Scientist: The target is a bacterial cupin domain-containing protein: MKLASLTQTPVTTVSHNAHIRKQTLFAYGELPPLTNFSQATFPPGEIAYAHAHADMLEVFLIQSGDAVMTVDGVEHALLPGSCIAVEPGETHELRNASATDPLVVTYFGIQLFANAQRGAS

The starting design is a 78-residue minibinder: MSEEERRELREEMEEFLMGILEGKVAELVATVAGWMAALKMPPGSPERERRLRFYQRRMDAITDQMFAIMDAIAEAQQ

Modelled complex:
């Protein structure tokens, strides 16, 4: 069993951008109805490229740095302390808008429907 | 205190902290629901902005508390 702390959580990378580090403190199924509870660090200028989720609400909390979240083609500038929700089916892309500073984001998903891939608990 | 008694105390502590953490998850979900409702209020409304600030601060506080509880669980398992 993995303990839910940043010092004990393995660092992995974000899909489609190996420069973005992430730590998932709770994975799917560990703390329902959350699908995950994670923190990511984006080096300057890095982008988590556009994608969408079919059946979860995803919430992003900007811890430090400057971000732009593009949701269905509309850009939203985000500062530390900002948060944004991405609803099911919305295509979103998150970018570190700084040329010099890292972006740190805490994010989590709330499951709206059971996921057959995970056996729906 | 025996080794068995220490193990039992750690297990009780972990169960208690897990219960607190589950309560924080419930609070977080409810806070997000309130925040989403505030987002639907008329743009530019002072009441909308007050509610958004309130819920954003609550989300920050709840997530900080969740990190702290997770650290306490990790320490109890030593």

Where do they meet?

Colleague: Two binder helices lie across a largely hydrophobic surface, made of target strand residues such as L25, F37, V59, L61, C83 and F108, and the loop from L31 to L34. All structures here are modeled, and the effects on binding are estimates untested by experiment.

Scientist: Each round mutates the parent sequence, the best binder so far. The first pairs V32F with D71Q. V32 sits against target V59, F108 and I110, and D71 against target S5. What happens?

Colleague: Predicted affinity decreases sharply, and the binder has no reliable placement. Phenylalanine may be too bulky for the valine's space, though either mutation could be responsible.

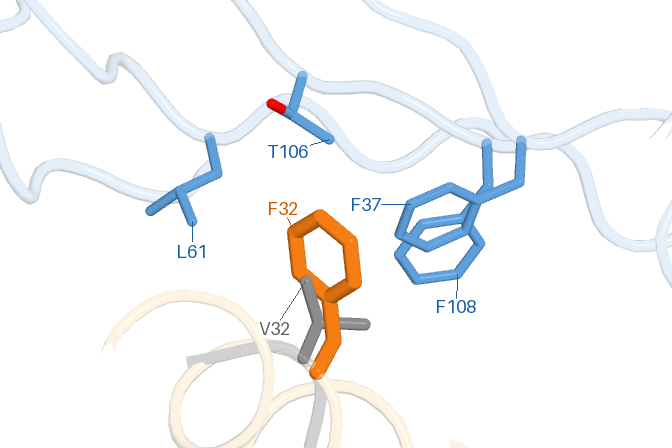
V32F near target F37, L61, T106 and F108, with the parent overlaid on the new pose, the old side chain gray, the new one orange and target residues blue. Here and below, any dashes link polar atoms that lie close in one sampled model; the text goes by what most predictions agree on, which may be fewer bonds.

Scientist: What about W35V? This first-helix tryptophan covers target V59, C83, I84 and A85.

Colleague: Predicted binding is greatly reduced, leaving the pose uncertain. A small valine probably cannot cover the strand surface that the broad indole ring does.

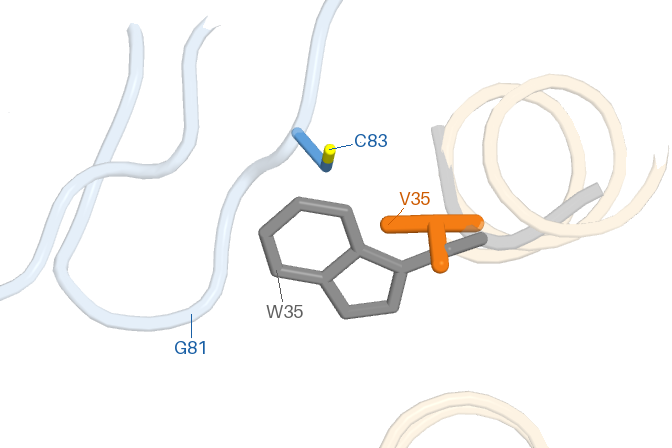
W35V in an overlay, with target G81 and C83.

Scientist: On the second helix, M59 touches target L61 and C83, while F67 meets target L6, L25, F37 and T106. How do M59Q and F67L fare together?

Colleague: There is a large decrease in predicted affinity, with no dependable contacts to inspect. Added polarity at 59 or the lost ring at 67 could each weaken hydrophobic packing.

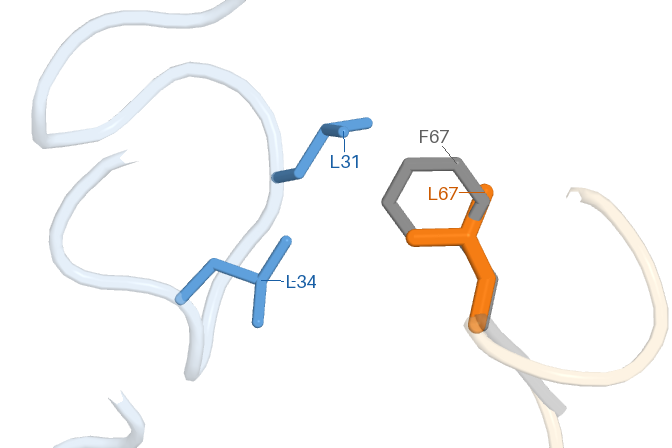
F67L in an overlay, with target L31 and L34.

Scientist: Farther along that helix, A74 rests on target Q8. What does A74S do?

Colleague: It strongly reduces predicted binding, and no convincing pose emerges. Serine favors helices less than alanine does, but the contacts don't explain so large an effect.

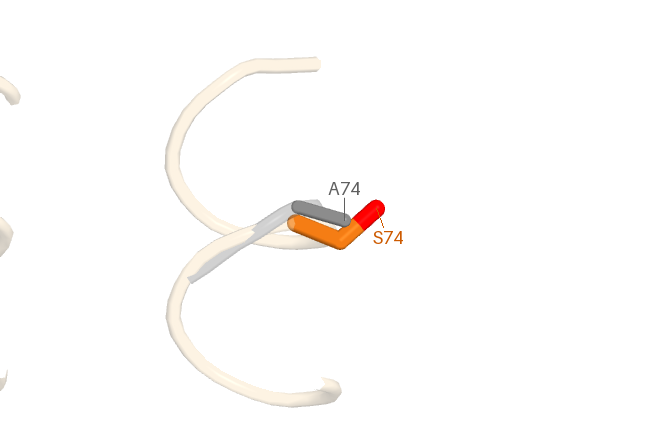
A74S in an overlay, with no target residue near enough to draw.

Scientist: And F67P, replacing the ring that lies against target L25 and F37?

Colleague: Predicted affinity falls steeply, and the binder's position is unresolved. Proline removes the ring and lacks a backbone hydrogen-bond donor, so it likely disturbs both packing and helix.

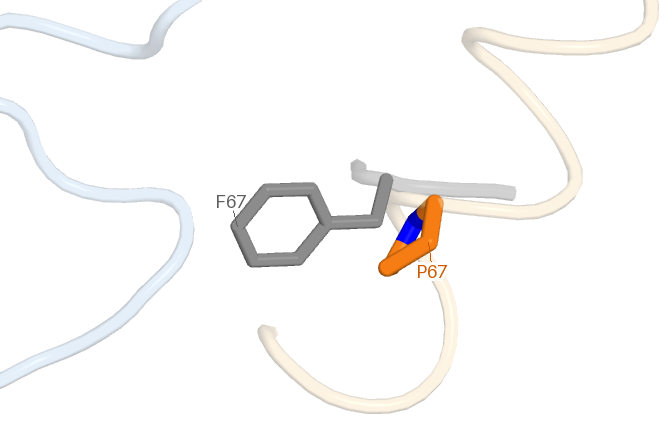
F67P in an overlay, with no target residue in drawing range.

Scientist: Next come M59F and T63L. Both original residues touch target L61, with M59 also on target C83 and T63 on target F37.

Colleague: Predicted binding is much reduced, without a trustworthy pose. Both replacements are larger, so crowding is plausible, but their effects can't be separated.

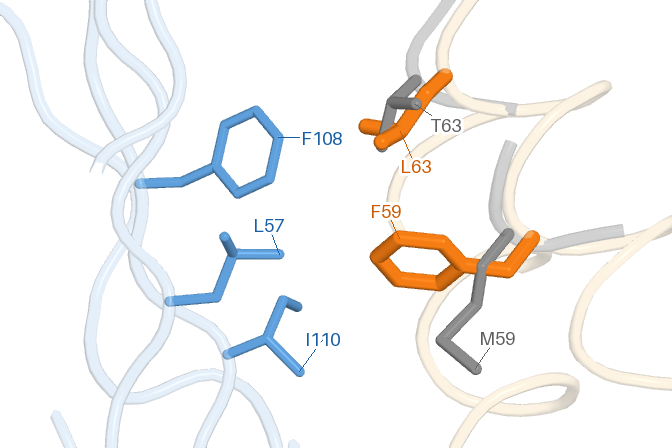
M59F and T63L in an overlay, with target L57, F108 and I110.

Scientist: What of Q56M with D60S, also on the second helix? Q56 contacts target C83, and D60 only grazes target L61.

Colleague: Predicted affinity increases, and this becomes the parent sequence. M56 reaches target S82 as well as C83, while S60 still just brushes L61. Methionine may pack better, or removing a charge beside a leucine may help; this round can't say which.

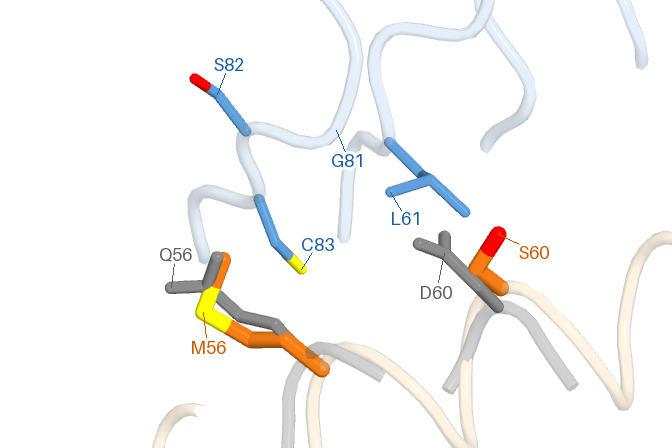
Q56M and D60S with target L61, G81, S82 and C83.

Scientist: Binder D64 has no lasting contact with the target. Does D64N matter?

Colleague: Predicted binding is essentially unchanged, so D64 stays. The asparagine lightly touches target Q63, probably too peripheral a contact to count.

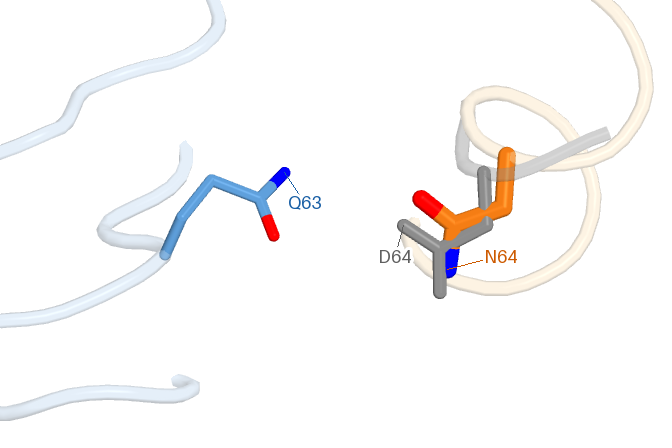
D64N beside target Q63.

Scientist: In this parent, second-helix M70 lies against target L25 and F26. How about M70I?

Colleague: Predicted binding is improved, and the mutation is carried forward. I70 keeps both neighbors and adds target F37, which methionine touched in the starting design. The stiffer, branched side chain may fit this hydrophobic patch more steadily.

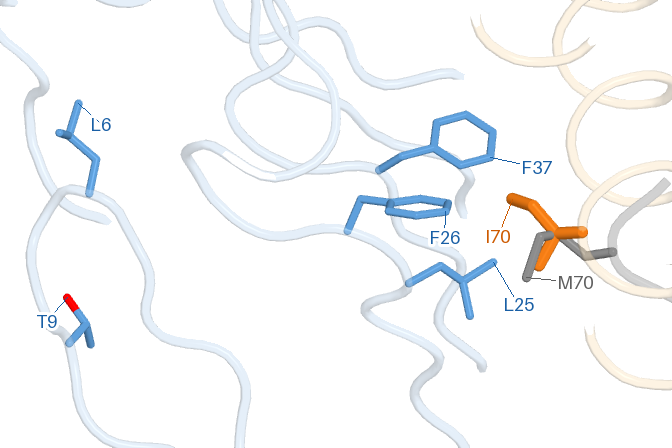
M70I with target L6, T9, L25, F26 and F37.

Scientist: Then I70K, at that same patch of target L25, F26 and F37?

Colleague: Predicted affinity decreases markedly. K70 retains only target F26. Elsewhere, binder M36 loses target A85, while binder T63 picks up target L61. A charged group is probably costly among these nonpolar residues.

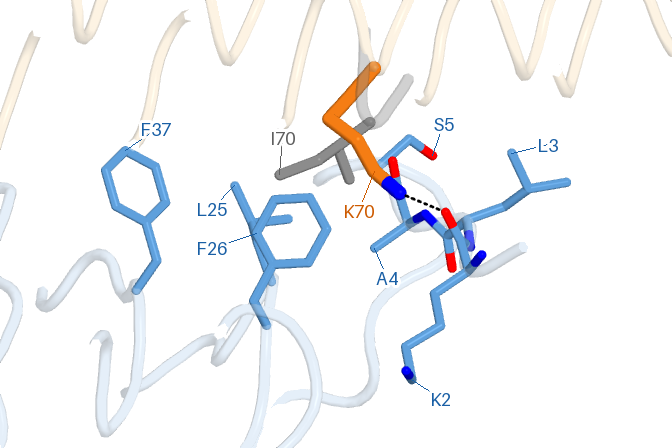
I70K with target K2 through S5, L25, F26 and F37.

Scientist: The next round combines V25L and M56F. Binder V25, on the first helix, touches target L31 and L34, and M56 now touches target C83.

Colleague: The pair greatly reduces predicted binding, and the docking is uncertain. Both remain hydrophobic, so size or shape at either position may be the trouble.

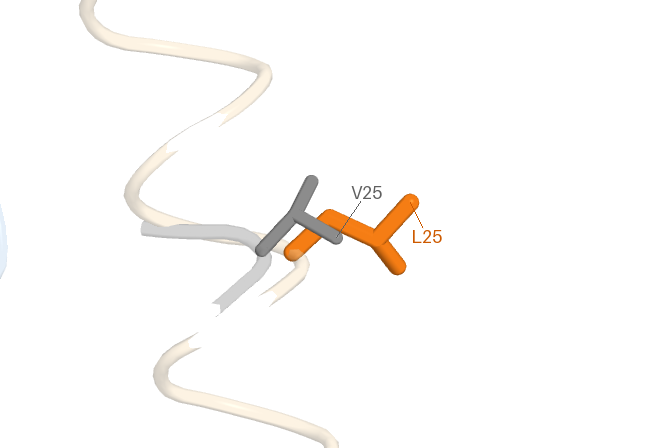
V25L in an overlay, with no target residue close enough to show.

Scientist: What about M66G with I70L? M66 leans on target F37, which I70 contacts along with target L25 and F26.

Colleague: Predicted affinity drops far below the parent's, with no reliable pose. Glycine removes a side chain and can loosen a helix, though leucine's different branching might also contribute.

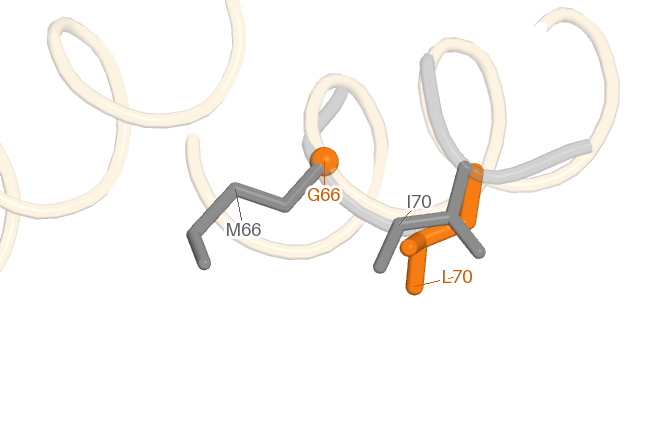
I70L and M66G in an overlay, with no target residue near enough to draw.

Scientist: On the first helix, L21 meets target L31 and V29 meets target P33. How do L21N and V29I do?

Colleague: Predicted binding is severely reduced, and the binder can't be placed with confidence. Asparagine may suit the nonpolar loop poorly, or isoleucine may crowd it.

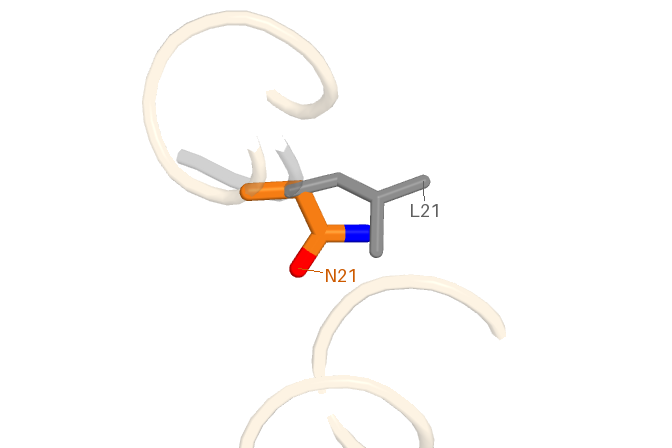
L21N in an overlay, with no target residue in drawing range.

Scientist: Binder D71 makes no consistent target contact in this parent. What does D71E bring?

Colleague: No appreciable change in predicted affinity, so it isn't kept. The longer glutamate rests on target S5 and hydrogen-bonds to S5 and T7. Those bonds may merely replace ones to water.

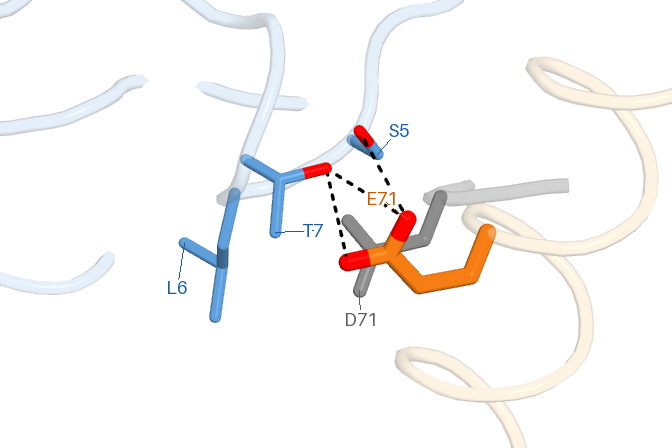
D71E with target S5, L6 and T7.

Scientist: And V25Y alone, where valine sits against target L31 and L34?

Colleague: Predicted affinity decreases heavily, and no credible pose remains. Tyrosine is probably too large to sit by this loop. That would fit the V25L round too, although it carried another mutation.

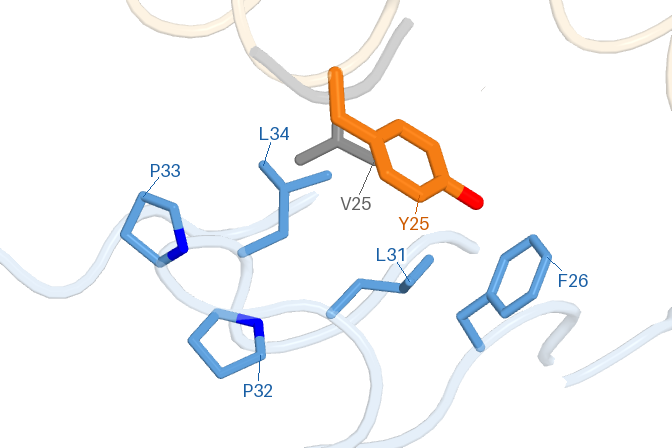
V25Y in an overlay, with target F26 and L31 through L34.

Scientist: Binder S60 only skims target L61. What happens with S60F?

Colleague: Predicted binding is improved, and F60 joins the parent sequence. Its ring lies against target L61, I62, Q63, G81 and C83, and binder T63 gains contact with L61. It seems to cover strand surface that aspartate and serine left open.

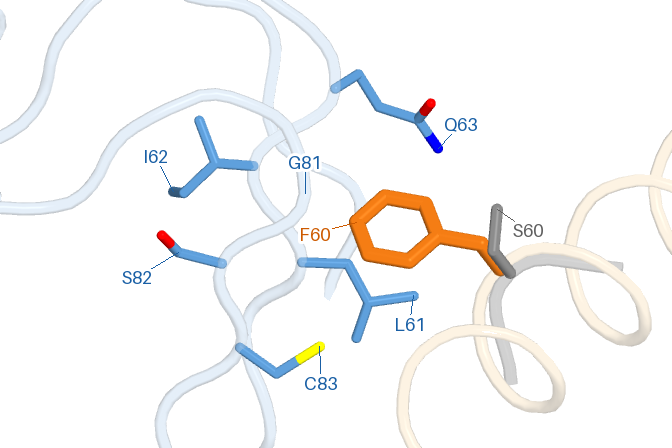
S60F with target L61, I62, Q63, G81, S82 and C83.

Scientist: How about F54Y with M56Q? F54 has no stable target contact, while M56 touches target C83.

Colleague: Predicted binding is about the same, so the parent stands. Y54 makes no steady contact either, and Q56 still reaches target C83. Methionine therefore looks dispensable at 56, at least with F60 and Y54 present.

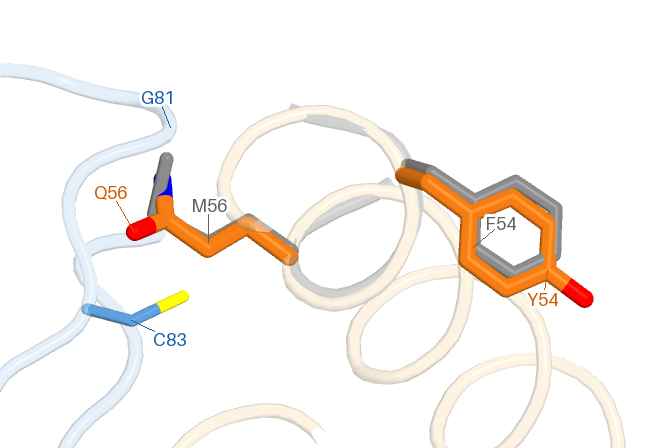
M56Q and F54Y with target G81 and C83.

Scientist: Which design comes out best overall?

Colleague: The one carrying Q56M, M70I and D60F, the latter by way of serine. Its modeled interface is confident, and its predicted binding is greatly improved over the start: MSEEERRELREEMEEFLMGILEGKVAELVATVAGWMAALKMPPGSPERERRLRFYMRRMFAITDQMFAIIDAIAEAQQ

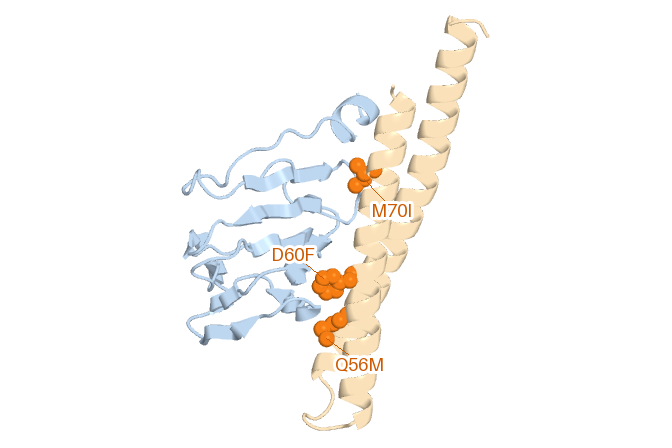
The whole final complex, with the target pale blue, the binder pale orange and side chains that differ from the start as orange spheres.

Scientist: So what does this target want from a binder?

Colleague: The predictions favor hydrophobic side chains sized to each spot. The clearest cases are binder F60, an aromatic ring over target L61 and C83; I70, a branched nonpolar group on target L25, F26 and F37; W35, a broad ring across target V59 and C83 to A85; and V25, a compact residue at the target loop. Alanine is also preferred to serine at binder position 74.

They support keeping binder L21, V29, V32, M59, T63, M66 and F67 too, though that evidence comes from paired mutations or a proline. Binder positions 54, 56, 64 and 71 tolerate some substitutions, and extra hydrogen bonds at 71 bring no predicted gain. The things to avoid are charge at 70, a small residue at 35, bulk at 25 and probably 32, and proline or, less certainly, glycine on the second helix's binding face.